# Designing a binder for prefoldin subunit 1

How does a small protein grip a surface that offers a strand edge, greasy helical side chains and scattered charges? The strand calls for backbone hydrogen bonds, the greasy patches for a close fit, and any covered charge for a polar partner. The target here is prefoldin subunit 1 from Amphimedon queenslandica, and the binder is a 94-residue minibinder.

Target sequence: MADPELTKAFSEHHTKMIETNANVTRIQQQIEDHKSTARSSQLTERVIVSLPEGTRLYESIGRLFVLTAAAEVKEHMKTNQEEAQQKIKQLEKEKQTWETNLKQSEASIRELVSQKRK

Starting binder: SSKERRKELIEELEELIEELIEKARKKGKANDPDVRFVLLDDDDDDDDDINAIVLVINPNKGGKGRYIVIEAPNSKQLVEVLELLIKFLKELLQ

Structure prediction before any mutation:
């Protein structure tokens, strides 16, 4: 008969490991998406400020394109960059929390095994 | 003529842009919505009234991206916009 306390602890850790892996993967994909948005917004801003005089700009709103001043497009791109960077920071902290929680669970298992091996 | 040379230059720039986009896709640096290029040419009897639209797509997964259309007032300024876009694409490939 397996030790019920050890069996329960390993089962709970296995569940936590599966949850952590799934959430870290999801969070990392979200981080990469926001990095892509920030980079694209930054490059778009650089293009907009370099456009020759007389160039017209349109932004999409739903299915429509609306004539938009270059300064307004530039401000929208800066806002996109700032929001993406803040989301990245938030997501990195969330990812670290999941990783720390799993490490604590691993340490608890090692402690329990050490106590039982005596 | 300078108009003829400018039209030839525009075609060369268009080919280079398509090549750079394909290279960016192969390196995984540009997915389908990252950059799109559409050139519209009003080539009626009035050669100097070329309205060109260059579409630069600001990609965003989930369908929330903004599309920015750039309209040059004449073919000379279209060349300037195309050269700027090539510079942008080369930076993306670095």
């Amino acid at each position: 008969m397996a030790d019920p306390e050890l069996t329960k602890a390993f089962s709970e850790h296995h569940t936590k490991m599966i949850e952590t892996n799934a959430n870290v993967t999801r969070i990392q994909q979200q981080i990469e998406d926001h990095k892509s948005t920030a980079r694209s917004s930054q490059l778009t801003e650089r293009v907009i400020v370099s456009l020759p005089e007389g160039t017209r700009l349109y932004e999409s709103i739903g299915r429509l394109f609306v004539l938009t001043a270059a300064a307004e497009v530039k401000e929208h791109m800066k806002t996109n960059q700032e929001e993406a960077q803040q989301k990245i920071k938030q997501l990195e902290k969330e990812k670290q929390t999941w990783e720390t929680n799993l490490k604590q669970s691993e340490a608890s298992i090692r402690e329990l095994v050490s106590q039982k091996r005596k | 003529s300078s108009k003829e040379r400018r039209k030839e230059l525009i075609e060369e720039l268009e080919e280079l842009i398509e090549e750079l986009i394909e290279k960016a896709r192969k390196k995984g640096k540009a997915n389908d919505p990252d950059v799109r290029f559409v050139l519209l040419d009003d080539d009626d009897d009035d050669d100097d009234d070329i309205n060109a639209i260059v579409l630069v797509i600001n990609p965003n997964k989930g369908g929330k991206g903004r599309y920015i259309v750039i309209e040059a007032p004449n073919s000379k300024q279209l060349v300037e916009v195309l050269e700027l876009l090539i510079k942008f694409l080369k930076e993306l490939l670095q």

All structures and binding outcomes here are computed predictions, not laboratory measurements. Edits always name binder residues, and each candidate is compared with the parent, the best design up to that point.

## Candidate 1: I57M and E91Y

Problem: I57, in the binder's second strand, has no steady target contact. E91, in its second helix, forms a salt bridge with target R46. Do I57M and E91Y improve predicted affinity?

Solution: No, predicted affinity is steady, and the parent stays. M57 packs against target T44 and M77, while Y91 finds no lasting partner. The new packing may offset the loss of the salt bridge and of contacts with target Y58, G54 and P52.

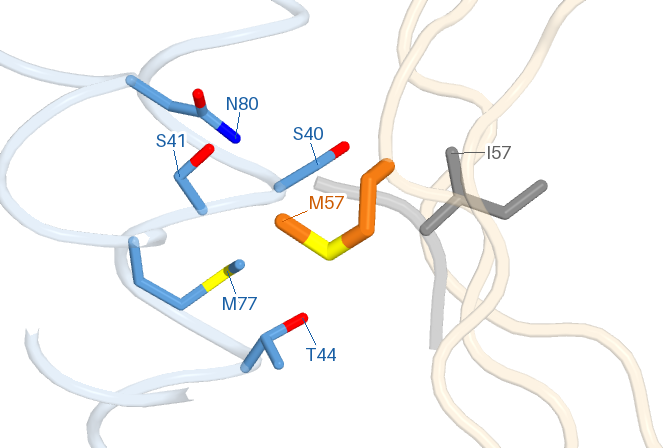
I57M near target S40, S41, T44, M77 and N80, with the old binder laid onto the new pose, the old side chain gray, the new one orange and target residues blue. Throughout, dashed lines are the polar contacts of just the one model drawn; the description keeps to bonds found in a majority of the models.

## Candidate 2: R66H

Problem: R66, in the binder's third strand, pairs its charge with target E59. Does R66H improve the modelled fit?

Solution: No, predicted binding is essentially unchanged, and the edit is set aside. Histidine gives up the salt bridge but rests against target M77 and hydrogen-bonds to target N80, apparently an even trade.

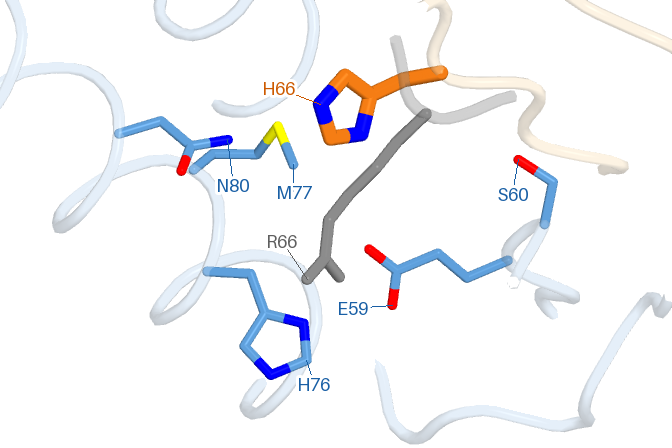
R66H with target E59, S60, H76, M77 and N80.

## Candidate 3: E71R and L84Y

Problem: Third-strand E71 pairs with the backbone of target R56, forms a salt bridge to its side chain, hydrogen-bonds to target Y58 and packs against both. L84, in the second helix, touches target V47 and S50. Which way does predicted binding move with E71R and L84Y?

Solution: Downward, so the parent stays. The complex cannot be modelled with confidence, leaving the new contacts unknown. Arginine may repel target R56, or tyrosine may crowd the helix contact.

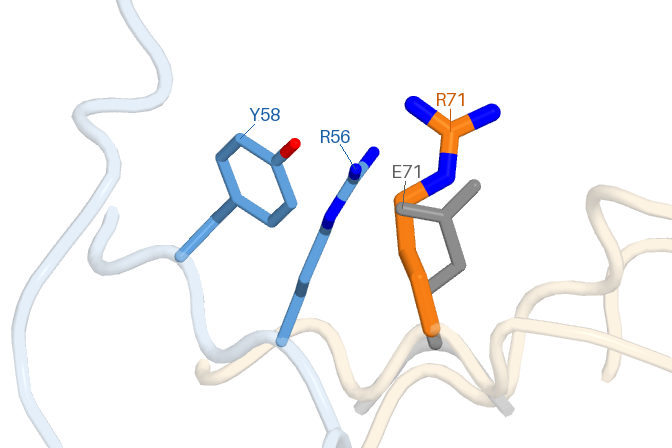
E71R with target R56 and Y58.

## Candidate 4: Y67Q

Problem: Third-strand Y67 lies against target S60 and holds it through backbone hydrogen bonds. Would Y67Q hurt predicted binding?

Solution: No, it should help, and this candidate becomes the parent. Q67 keeps the backbone bonds and packs against target F65 instead. The slimmer, flexible side chain may fit more easily beside the paired strands.

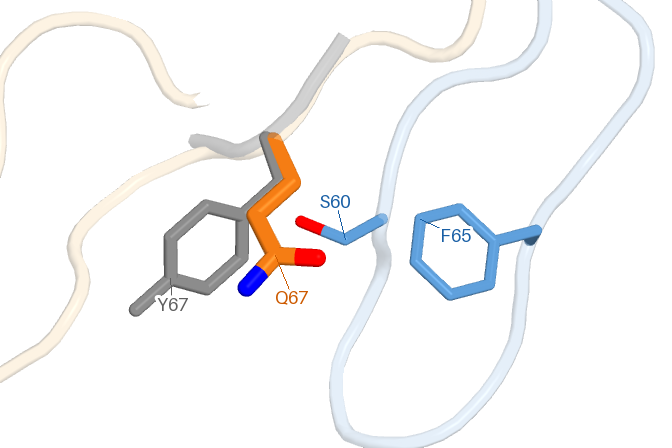
Y67Q with target S60 and F65.

## Candidate 5: D32M and F88M

Problem: Consider D32M and F88M. Loop residue D32 has no steady target contact, and F88, in the second helix, touches target R46 and V47. Does the pair raise, lower or preserve predicted binding?

Solution: It raises predicted binding, and both edits are kept. M32 also lacks a steady partner, while M88 lies against target L43 and V47. Flexible methionine may suit that aliphatic patch, but removing the charge at binder position 32 could also matter.

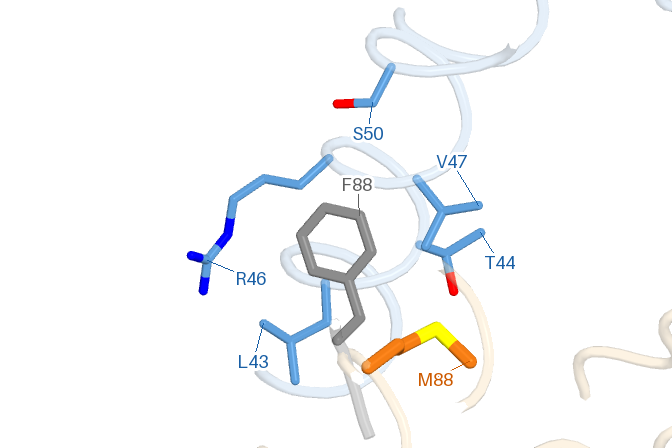
F88M with target L43, T44, R46, V47 and S50.

## Candidate 6: I70L and P73V

Problem: Third-strand I70 packs against target L51 and L57, and P73, in the following loop, meets target G54. Do I70L and P73V improve predicted affinity?

Solution: No, predicted affinity drops sharply, and the parent stays. L70 reaches the same leucines, while V73 only grazes target G54. These small shifts hardly explain so large a fall. Leucine favors strands less than isoleucine does, and valine loosens the loop's backbone, so either edit could contribute.

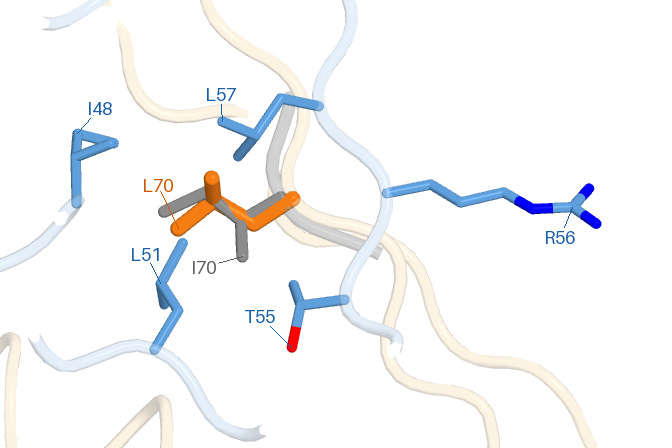
I70L with target I48, L51, T55, R56 and L57.

## Candidate 7: I57L and I70M

Problem: In the current parent, binder I57 touches target T44, and binder I70 touches target L51 and L57. Do I57L and I70M improve the modelled fit?

Solution: No, predicted binding worsens, and neither edit is kept. Binder L57 retains its contact, and M70 adds target V47 to the two leucines. Lost contacts therefore offer no explanation. Both edits remove a beta-branched residue from a strand, which may weaken the sheet.

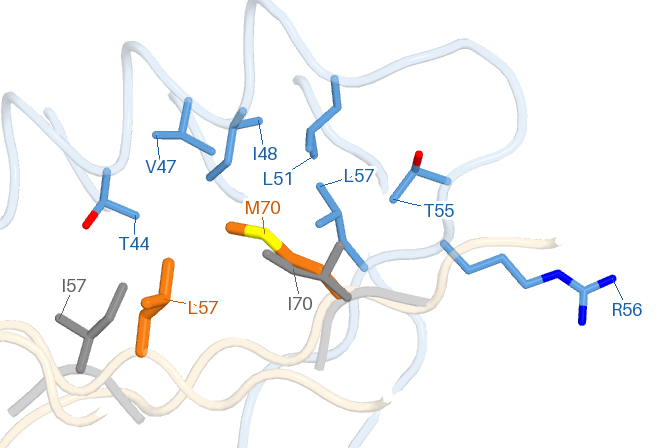
I70M and I57L with target T44, V47, I48, L51, T55, R56 and L57.

## Candidate 8: P33A

Problem: Binder loop residue P33 just brushes target S40. Which way does predicted binding move with P33A?

Solution: Downward, and the parent stays. A33 has no steady target contact. So faint a touch seems little to lose, which suggests that proline also helps by stiffening the loop.

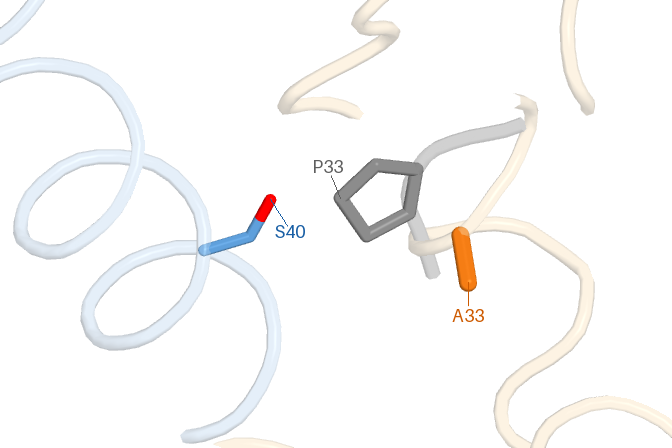
P33A with target S40.

## Candidate 9: R66H and E91A

Problem: Binder R66 now forms a salt bridge with target E59 and touches target H76. Binder E91 forms a salt bridge with target R46, touches target L43 and makes a backbone hydrogen bond with target R39. Would R66H and E91A hurt predicted binding?

Solution: No, they should help, and both pass into the new parent. H66 hydrogen-bonds to target E59, and A91 keeps the contact with target L43. Exposed salt bridges often contribute little, and alanine favors a helix. The earlier tie for R66H hints at a role for E91A, but that was on a different parent, so neither edit can claim the credit.

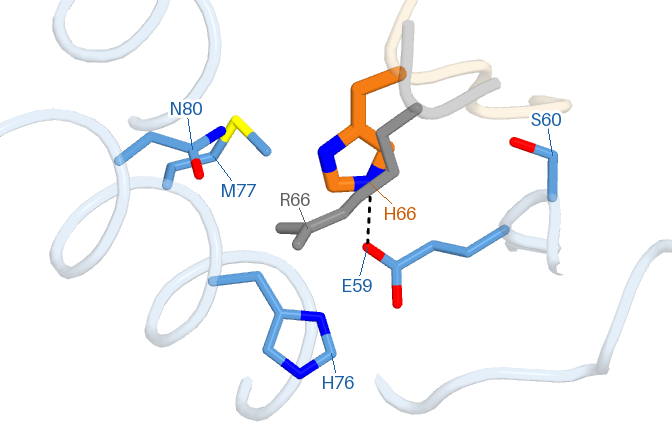
R66H with target E59, S60, H76, M77 and N80.

## Candidate 10: L55H

Problem: Consider L55H, in the binder's second strand, where leucine makes a glancing contact with target T44. Does it raise, lower or preserve predicted binding?

Solution: It lowers predicted binding, and the parent stays. H55 has no steady target contact, and binder P73 loses touch with target G54. A polar ring may disturb the hydrophobic packing that positions the sheet.

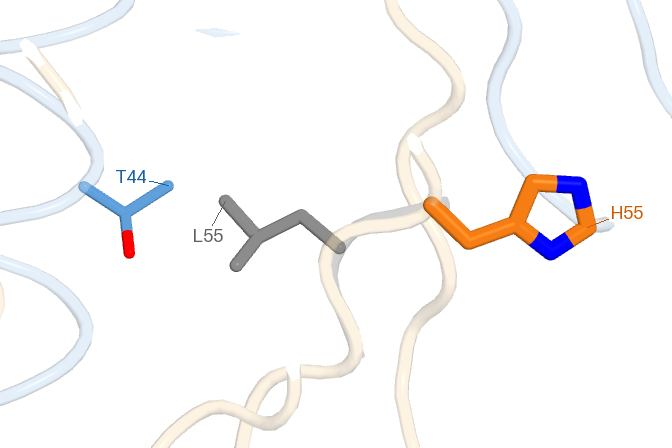
L55H with target T44.

## Candidate 11: H66Y and P73K

Problem: Binder H66 hydrogen-bonds to target E59, and binder P73 rests against target G54. Do H66Y and P73K improve predicted affinity?

Solution: No, predicted affinity holds level, and the parent stays. Y66 keeps the hydrogen bond and packs against target E59 and M77, while K73 has no steady partner. Elsewhere, packing is gained at target V73 and lost at target Y58 and P52. The changes may cancel, and losing this proline is evidently not always costly.

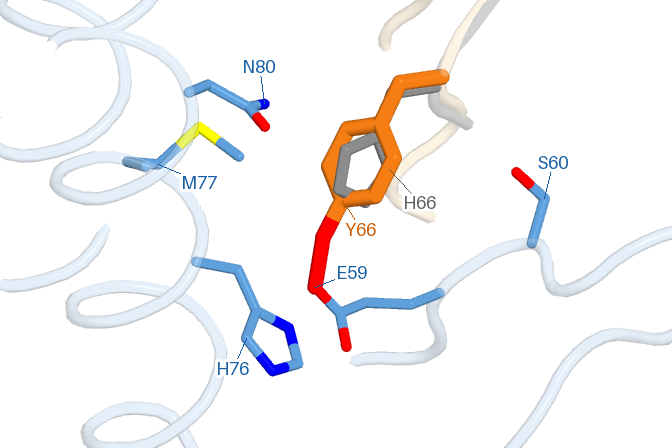
H66Y with target E59, S60, H76, M77 and N80.

## Candidate 12: P33D and L92A

Problem: Binder P33 now packs against target S40, and L92, near the end of the second helix, covers target R39 and L43. Do P33D and L92A improve the modelled fit?

Solution: No, predicted binding worsens greatly, and both edits are dropped. Neither new residue holds a target contact, and binder E80 and A91 lose their hold on target P52 and L43. Shortening the leucine plausibly unseats the helix, though replacing the proline may account for part of the fall.

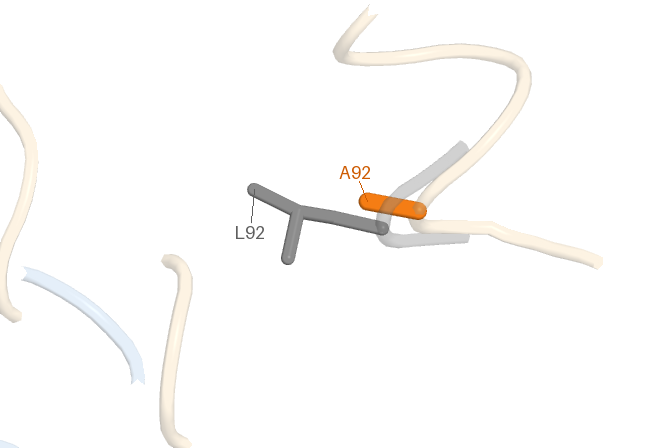
L92A, with the old binder laid onto the new pose and no target residue close enough to draw.

## Candidate 13: E80R

Problem: E80, in the binder's second helix, packs against target P52. Which way does predicted binding move with E80R?

Solution: Upward, and this candidate becomes the parent. R80 touches the same proline, so the contacts do not explain the gain. A positive charge might suit the vicinity of target E53, although no salt bridge appears.

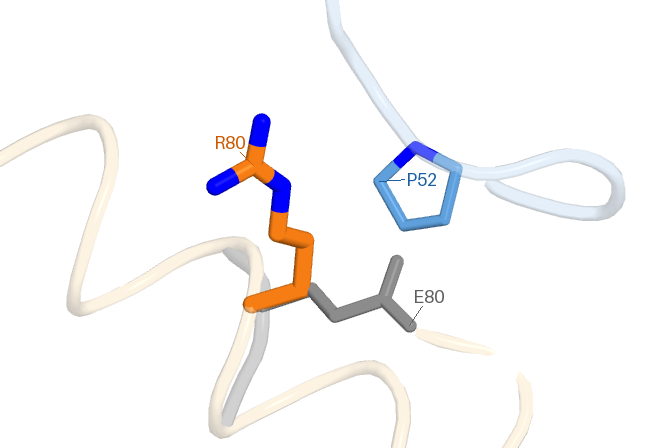
E80R with target P52.

## Candidate 14: P33A

Problem: Binder P33 still packs against target S40. Would P33A hurt predicted binding in this parent?

Solution: Yes, it is predicted to hurt, and proline stays. A33 has no steady contact. Binder M32 gains packing on target S36, but binder N31 loses its hydrogen bond to target T37. This shift supports the idea that proline sets the loop's shape.

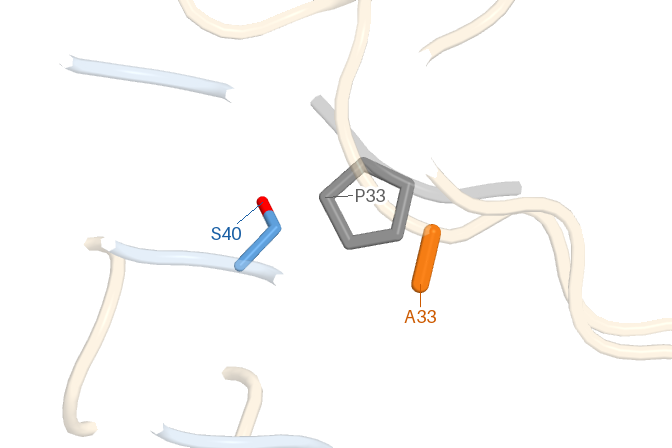
P33A with target S40.

## Candidate 15: K61N

Problem: Consider K61N, in a binder loop whose lysine forms a salt bridge with target D33. Does it raise, lower or preserve predicted binding?

Solution: It lowers predicted binding, and the parent stays. N61 hydrogen-bonds to target T37 and the backbone of target D33, and packs against target D33 and S36. Binder N31 trades target T37 for target E32 and S36, while binder I57 and N58 lose packing. The new bonds apparently cannot repay the lost charge pair and the rearrangement.

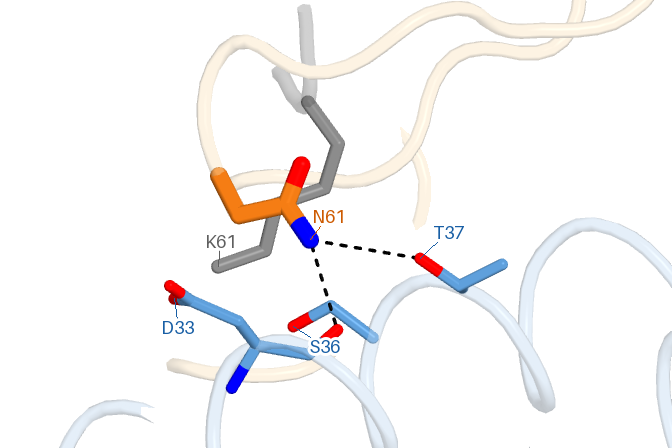
K61N with target D33, S36 and T37, with the old binder laid onto the new pose.

## Candidate 16: P59L

Problem: Binder loop residue P59 has no steady target contact in this parent. Does P59L improve predicted affinity?

Solution: No, predicted affinity drops, and the edit is discarded. L59 reaches target S40 and M77, but binder P33, I57 and N58 lose their contacts with target S40, M77 and T37. Leucine may displace its neighbors or relax a turn that proline holds.

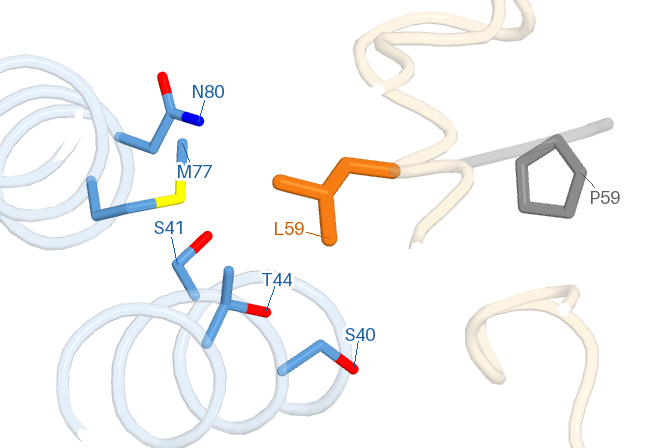
P59L with target S40, S41, T44, M77 and N80, with the old binder laid onto the new pose.

## The resulting design

The best design is candidate 13, which carries D32M, R66H, Y67Q, E80R, F88M and E91A. It is predicted to bind far better than the starting design, with a confidently modelled interface.

Final binder: SSKERRKELIEELEELIEELIEKARKKGKANMPDVRFVLLDDDDDDDDDINAIVLVINPNKGGKGHQIVIEAPNSKQLVRVLELLIKMLKALLQ

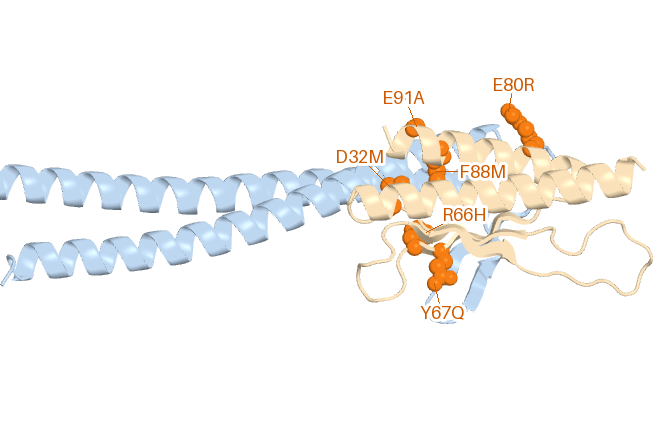
The whole final complex, with the target pale blue, the binder pale orange and side chains that differ from the start as orange spheres.

## What this target wants

The predictions favor a binder strand whose Q67, V69 and E71 pair with the backbone of target S60, Y58 and R56. Glutamine is preferred to tyrosine at binder position 67, and position 66 accommodates several side chains able to bond with target E59.

They also favor hydrophobic cover. Binder I57 and I68 meet target M77, binder I70, V81 and L84 gather around target L51, and binder M88, A91 and L92 cover target L43. At the edges, the preferred binder residues are lysine at 61, opposite target D33, and arginine at 80, beside target P52.

The predictions disfavor replacing binder P33 or P59, or putting histidine at binder position 55. Replacing I70, shortening L92 and introducing E71R or L84Y also look risky, though each is seen only alongside another edit. Extra contacts alone are a poor guide, especially when they come at the expense of neighboring ones.